Q: An arginine sits where a small, glycine-rich loop runs into a strand on the target, a DUF4183 domain-containing protein from Flavobacteriaceae. A nanobody is modelled against that spot.

The target sequence is: MDYADGDKDDTNELSDLSLDGSNVLTLSNPATGGNSVDLSGLLGTDSQDLSLSGDELSLTGDPTATPIDLSGYLDNTDNQDASEVDSDTPVDVDGDGNTEATVEDVIQDIAPIISKAARIFYPPSIAIDASSNGTGRTLNLYSQYVAQYGSPAVASAGAPAAIPTYGPTELYYYITYADPTVFDNMVIDANGVLTYDIIGQPADYNALINVVFVVK

The starting nanobody is: DVQLVESGGGLVQPGGSLRLSCAASGRTISDDVMGWFRQAPGKAREFVVAILYDRVFDDAVSLEGRFTISRDNAKNTVYLQINSLRPEDTAVYYCASFSVDQPGFVDREEDYEYWGQGTLVTVSS

Predicted structure:
Amino acid sequence: MDYADGDKDDTNELSDLSLDGSNVLTLSNPATGGNSVDLSGLLGTDSQDLSLSGDELSLTGDPTATPIDLSGYLDNTDNQDASEVDSDTPVDVDGDGNTEATVEDVIQDIAPIISKAARIFYPPSIAIDASSNGTGRTLNLYSQYVAQYGSPAVASAGAPAAIPTYGPTELYYYITYADPTVFDNMVIDANGVLTYDIIGQPADYNALINVVFVVK
Amino acid sequence: DVQLVESGGGLVQPGGSLRLSCAASGRTISDDVMGWFRQAPGKAREFVVAILYDRVFDDAVSLEGRFTISRDNAKNTVYLQINSLRPEDTAVYYCASFSVDQPGFVDREEDYEYWGQGTLVTVSS
């Protein structure tokens, strides 16, 4: 028992029964008034004992006694919705100057931000040799990503030898920019294989493309 | 040991058709660029057509749409259908391949890793 908030969630709290050395049965968090029952009047010299099994309180040694159903004292539906739970330290999740009041409000604001941030990334740098014209040059963007992540040039002490990678069909592949005076007919397939033509040479034979991966 | 073996060449009349085959062994070609080149007598070897997955690379203007490449990954085989054959098409036809894991231009023979022995197509005049 770690809090009492009777008006907001009066039917959803767990209650414990305890029996003290004076034969007083007490509920730790009763739904209505009254939190104890004095059972001392039930003690006799006939060796009968109280028994609690499941939600039923019964009297041993008396086959004619009707068990007492205690299920009405149990809060077996403490299924709080996230919208019913206040945030203890409200946070301004989207930076609009207003804090989110409930756990559900935080979840609704965080989920789209985390989904985008966790799914979008820049793959490793890829050098494009544009020194000569040609048709249908292949470049396996996925294989280069896996190769660099699998054999990092330098890692901090204690880091695993390889960076985790996604599979080739777990990603969407994008070219967000390519110089149109150098590149033409660009196509990326579902496995991350880019094909393109080189139709012009930049002055230093280096050509800029911007590559983005998105986790499906 | 990787092998490309062409077949289906032979003597044909002008206007006829041939289907060349290139059977691969020693590697799976489903992720390879597969290309056809030809070498006419006394001439340099030239690019005809290539395929990567379902994308075709050809010079349709120069070849007038008479050459069609296709592949059957289950048979590890590539085909070249040549229609409306002309005496100028007389050449040894070569199948070649390279892996998509290596950068390369599909129309450059020096970028191809594996080559077949060639099959002769003769178009009688």

How do they meet?

A: The binder's CDR3 loop runs along the target from Ser132 to Ser143, past that arginine, Arg137, while CDR2 reaches Val187 and Thr195. Numbering is sequential rather than by an antibody scheme, and every residue above 125 is the target's. All structures and binding effects here are computed, not measured.

Q: Start with Arg55→Met in CDR2. Is that a stronger binder or a weaker one?

A: Weaker, by prediction, so the starting design remains the current lead. Arg55 rests against the target's Val187 and hydrogen-bonds to Thr195 and the Asn185 backbone. The variant has no reliable pose, perhaps because methionine offers length without a hydrogen-bonding tip.

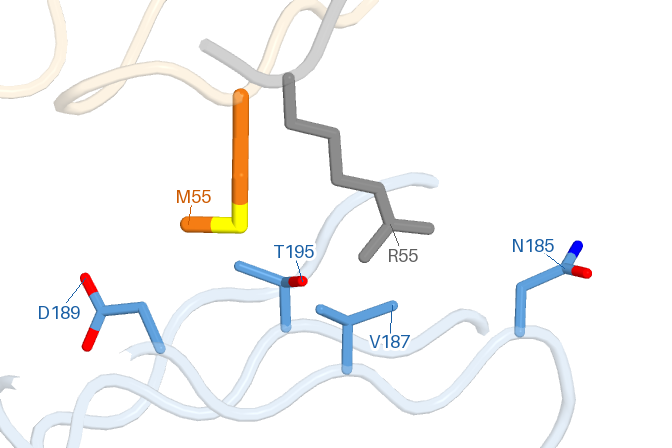
Arg55→Met near Asn185, Val187, Asp189 and Thr195, with the old side chain gray, the new one orange and target residues blue. Only one of the repeated predictions is pictured each time, with dashes for its possible hydrogen bonds; a bond that most other predictions lack is treated as absent in the text.

Q: Does Gly104→Ser in CDR3 push affinity up or down?

A: Down, in the model. Gly104 pairs backbone to backbone with the target's Thr138, and with serine the binder cannot be placed confidently. So close an approach may leave little room for a side chain.

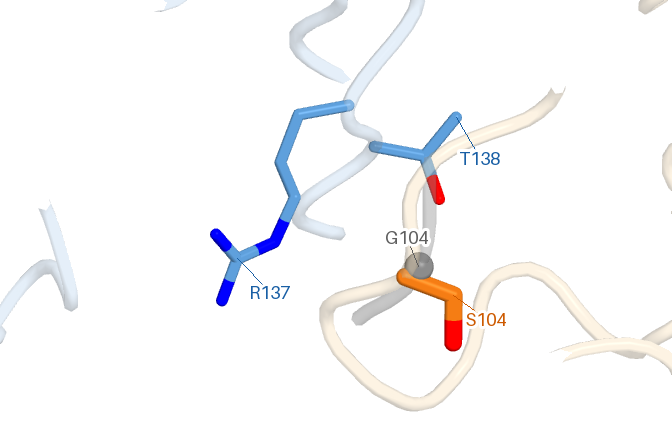
Gly104→Ser beside the target's Arg137 and Thr138.

Q: Is Gln102→His in CDR3 a good or bad idea for binding?

A: Neither; predicted binding holds steady, and glutamine stays. Gln102 bonds to the target's Thr138 through its own backbone, whereas histidine only grazes that residue. This side chain seems to contribute little.

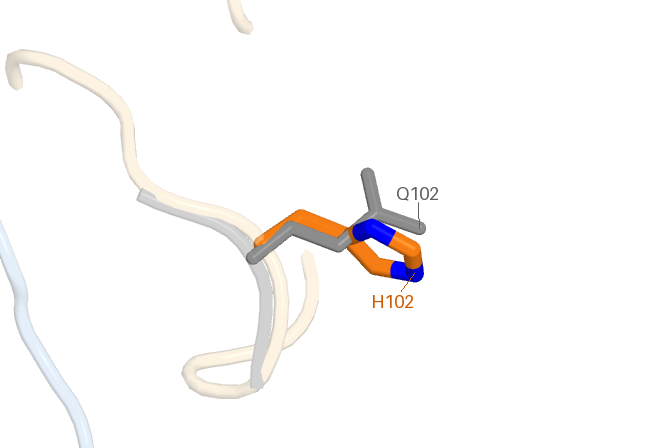
Gln102→His, with no target residue near enough to draw.

Q: Would Pro103→Asn, next door, lose grip on the target?

A: No, the predicted grip tightens, and this becomes the current lead. Proline hardly reaches the target's Thr138, while the Asn103 backbone hydrogen-bonds to Arg137. The binder's Val100 takes over from Gln102 in bonding to Thr138, and Val106 gains packing on Thr135. Removing proline's rigid ring may let the loop settle along the strand.

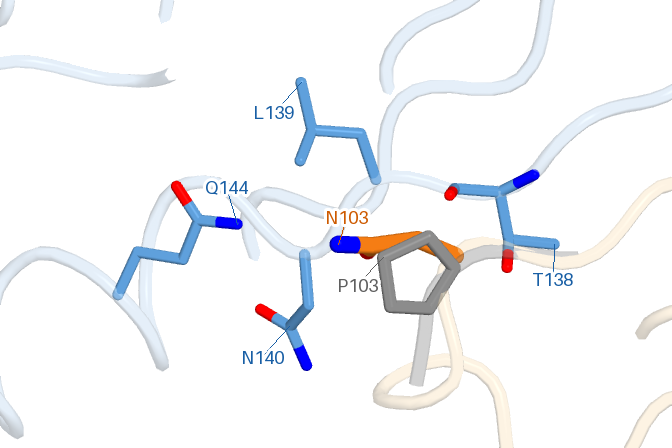
Pro103→Asn with the target's Thr138, Leu139, Asn140 and Gln144.

Q: Rank Arg55→Thr against the current lead. Which binds more strongly?

A: The lead, by a wide predicted margin. Threonine keeps neither arginine's packing on Val187 nor its bond to Thr195, and the binder's Asp101 also loses its bond to Ser143. A polar group apparently cannot help if it falls short of the target.

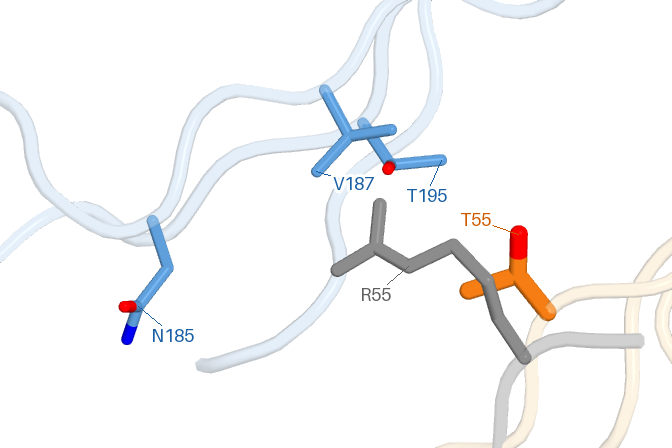
Arg55→Thr near the target's Asn185, Val187 and Thr195.

Q: Is Phe105→Asn + Val106→Asn in CDR3 stronger or weaker?

A: Much weaker, as computed, with no trustworthy pose. Phe105 lies against the target's Asn133, Gly134, Thr135, Arg137 and Ile198. Val106 pairs with the Thr135 backbone and touches Gly136. Both nonpolar side chains turn polar at once, so this step cannot separate their effects.

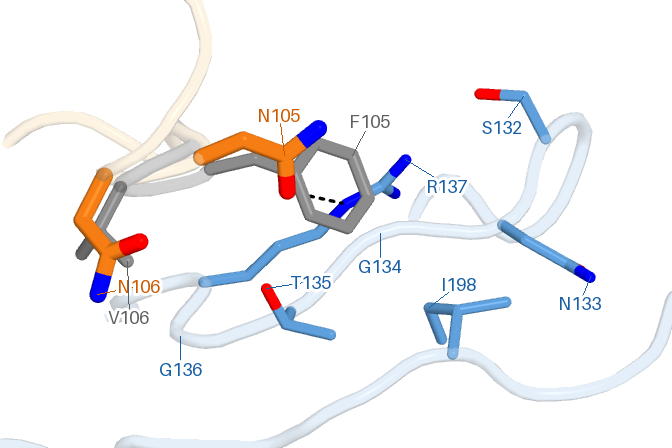
Phe105→Asn + Val106→Asn beside the target's Ser132 to Arg137 and Ile198.

Q: Does Leu52→His + Asp107→Tyr move affinity up or down?

A: Sharply down in the prediction, and the binder's placement becomes uncertain. Leu52 in CDR2 only brushes the target's Thr138, Val193 and Thr195, while Asp107 in CDR3 bonds to Thr135's backbone and side chain. A bulky ring might disrupt those bonds, but either swap could be responsible.

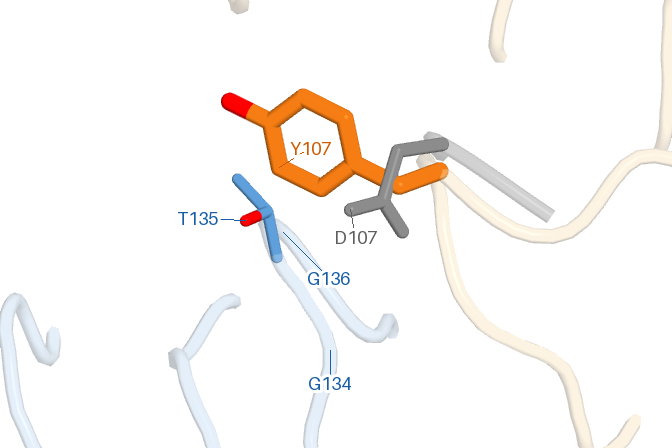
Asp107→Tyr, laid onto the earlier design's pose, near Gly134, Thr135 and Gly136.

Q: Good or bad idea: Arg55→Tyr + Val100→Ser?

A: Bad; predicted binding drops steeply, and no convincing pose emerges. Arg55 holds Val187 and Thr195, and Val100 in CDR3 packs against the target's Val193. Losing arginine fits the earlier results at 55, though giving up valine's nonpolar contact could also hurt.

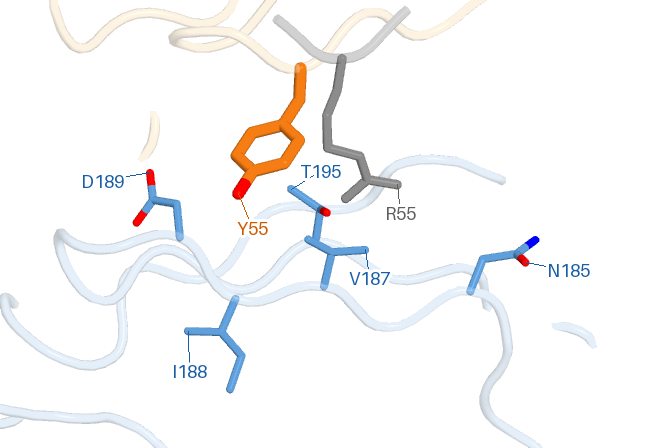
Arg55→Tyr near the target's Asn185, Val187, Ile188, Asp189 and Thr195.

Q: Would Phe105→Asn alone lose grip?

A: Yes, the modelled grip loosens greatly, again without a dependable pose. A small amide presumably cannot cover the surface between the target's loop and Ile198 as the ring does. This swap could explain the earlier double's result by itself, leaving the effect of Val106→Asn unknown.

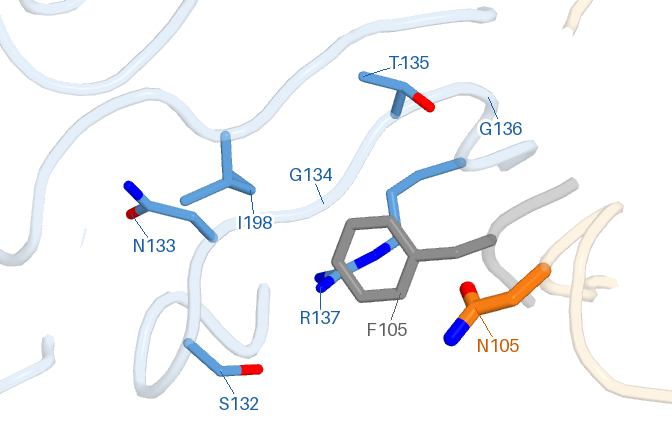
Phe105→Asn facing the target's Ser132 to Arg137 and Ile198.

Q: Which ranks higher, Arg108→Tyr in CDR3 or the current lead?

A: The variant is predicted stronger and takes the lead. Tyrosine keeps arginine's bond to the target's Asn133 backbone but drops the one to Ser132, while the binder's Asn103 gains a backbone bond to Thr138. In the starting model Arg108 lies close to the target's Arg137, so relief of like-charge repulsion may contribute.

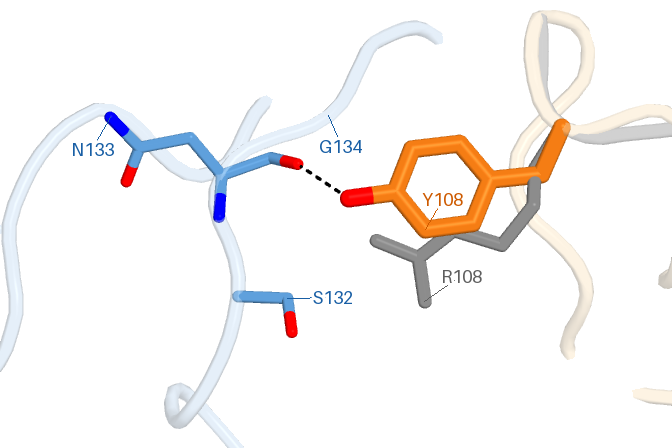
Arg108→Tyr beside the target's Ser132, Asn133 and Gly134.

Q: Does Asp101→Glu + Asp107→Asn in CDR3 make a stronger or weaker binder?

A: Stronger, by prediction, and both swaps carry forward. The longer Glu101 keeps the bonds to the target's Asn140 and Ser143 and adds packing on Asn140. Neutral Asn107 still rests on Thr135 and bonds to its backbone, but loses the side-chain bond. Neither swap can claim the gain alone.

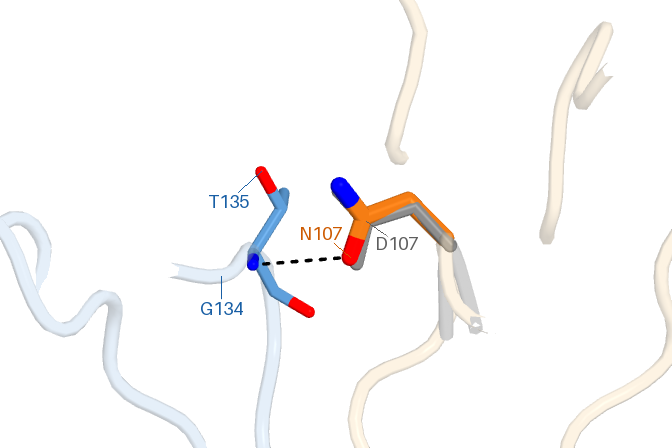
Asp107→Asn next to the target's Gly134 and Thr135.

Q: Does Phe105→Leu send affinity up or down?

A: Far down, in the model, with no settled pose. Leucine is hydrophobic too, but smaller and branched. The surface from the target's loop to Ile198 seems to need the ring's flat shape as well as its nonpolar character.

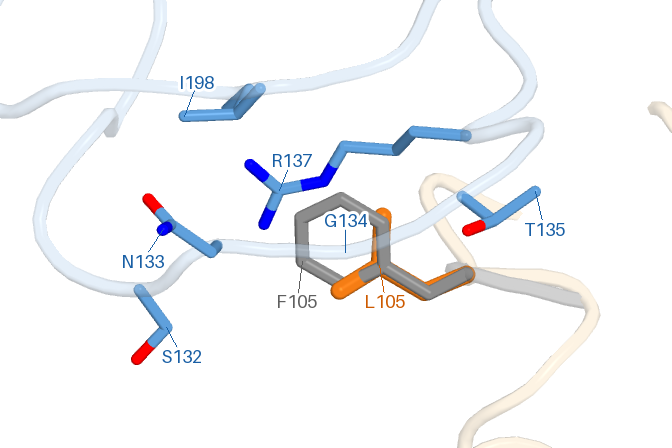
Phe105→Leu, laid onto the earlier design's pose, near Asn133, Gly134, Thr135, Arg137 and Ile198.

Q: Is Gly104→His + Phe105→Ser a good or bad idea?

A: Bad; computed binding falls heavily, and the pose is unresolved. Histidine adds bulk where glycine pairs with the target's Thr138, and serine removes the ring lying on Arg137 and Ile198. Both positions are sensitive on their own, so either could account for it.

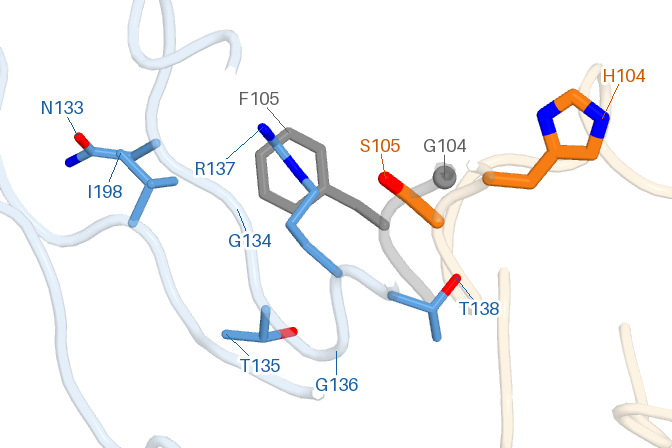
Gly104→His + Phe105→Ser along the target's Asn133 to Thr138 and Ile198.

Q: Would Thr28→Ser in CDR1 lose grip?

A: No, the predicted grip stays about the same, and the lead keeps threonine. Neither residue makes lasting contact with the target. The binder's Phe98 loses its packing on Thr138, with little apparent cost.

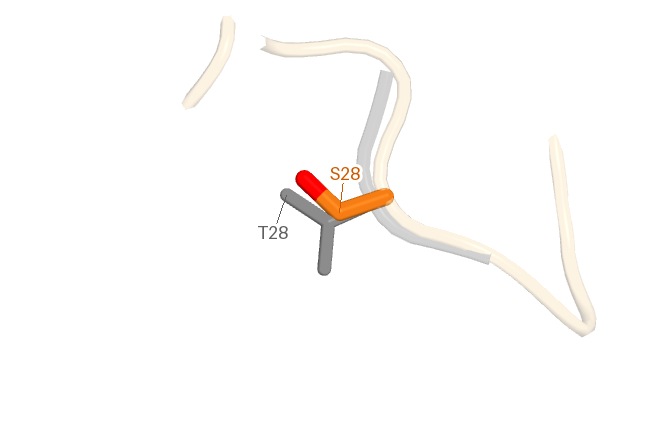
Thr28→Ser, with no target residue close enough to show.

Q: Rank Asn103→Ser + Asn107→Tyr against the current lead.

A: The lead is predicted to bind far more strongly, and the variant has no credible pose. Asn103 bonds to the target's Arg137 through its backbone, which serine could in principle match, while Asn107 sits against Thr135. Tyrosine at 107 is suspect, appearing in another large drop, but it is never tested alone.

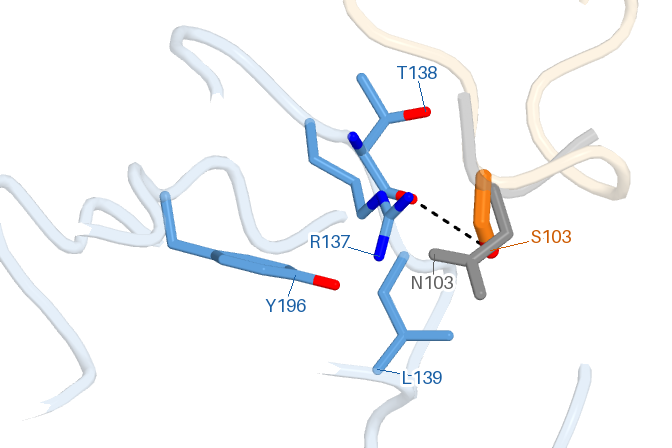
Asn103→Ser near the target's Arg137, Thr138, Leu139 and Tyr196.

Q: Is Phe105→Trp stronger or weaker?

A: Much weaker, by prediction. Tryptophan still touches the target's Gly134, Thr135, Arg137 and Ile198 but misses Asn133. The binder's Gly104 and Val106 gain backbone bonds, yet in CDR2, Arg55 loses its salt bridge to Asp189 and its bond to the Val193 backbone, and Phe57 leaves Thr135. The larger ring may shift the whole binder at CDR2's expense.

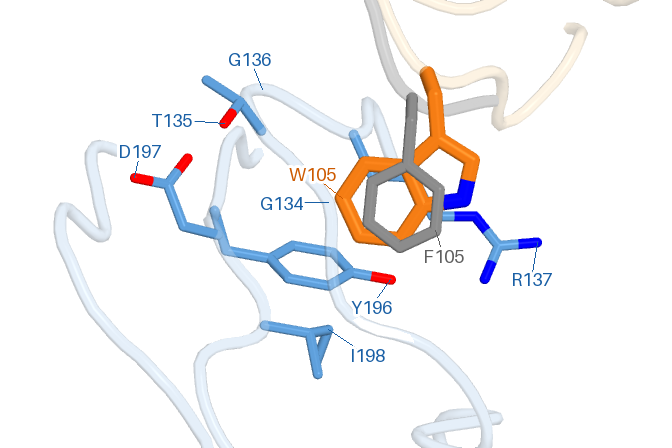
Phe105→Trp among the target's Gly134 to Arg137 and Tyr196 to Ile198.

Q: Which design is best overall?

A: The one carrying Asp101→Glu + Pro103→Asn + Asp107→Asn + Arg108→Tyr, all in CDR3. It is predicted to bind far better than the start, with a confidently modelled interface.

Its sequence is: DVQLVESGGGLVQPGGSLRLSCAASGRTISDDVMGWFRQAPGKAREFVVAILYDRVFDDAVSLEGRFTISRDNAKNTVYLQINSLRPEDTAVYYCASFSVEQNGFVNYEEDYEYWGQGTLVTVSS

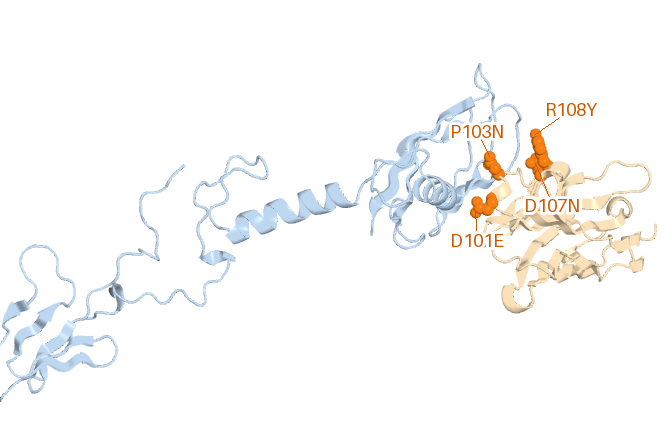
The final complex, target pale blue and binder pale orange, with side chains that differ from the start as orange spheres.

Q: What does this target want from a binder?

A: The predictions favor two anchors. Phe105 fits between the target's loop and Ile198, where smaller, larger and polar replacements all fare badly. Arg55 supplies a long, charged side chain that reaches Val187, Asp189, Val193 and Thr195.

They also favor a CDR3 backbone running close along Thr135 to Thr138, with glycine at 104 and asparagine rather than proline at 103. At the edges, they prefer tyrosine to arginine at 108 and, as a pair, glutamate at 101 with asparagine at 107. The binder's Tyr53, Phe57, Val100 and Val106 provide supporting packing, though none is tested alone, and positions 28 and 102 tolerate the swaps tried. The models argue against replacing either anchor, adding a side chain at 104 and, less certainly, putting a bulky ring at 107.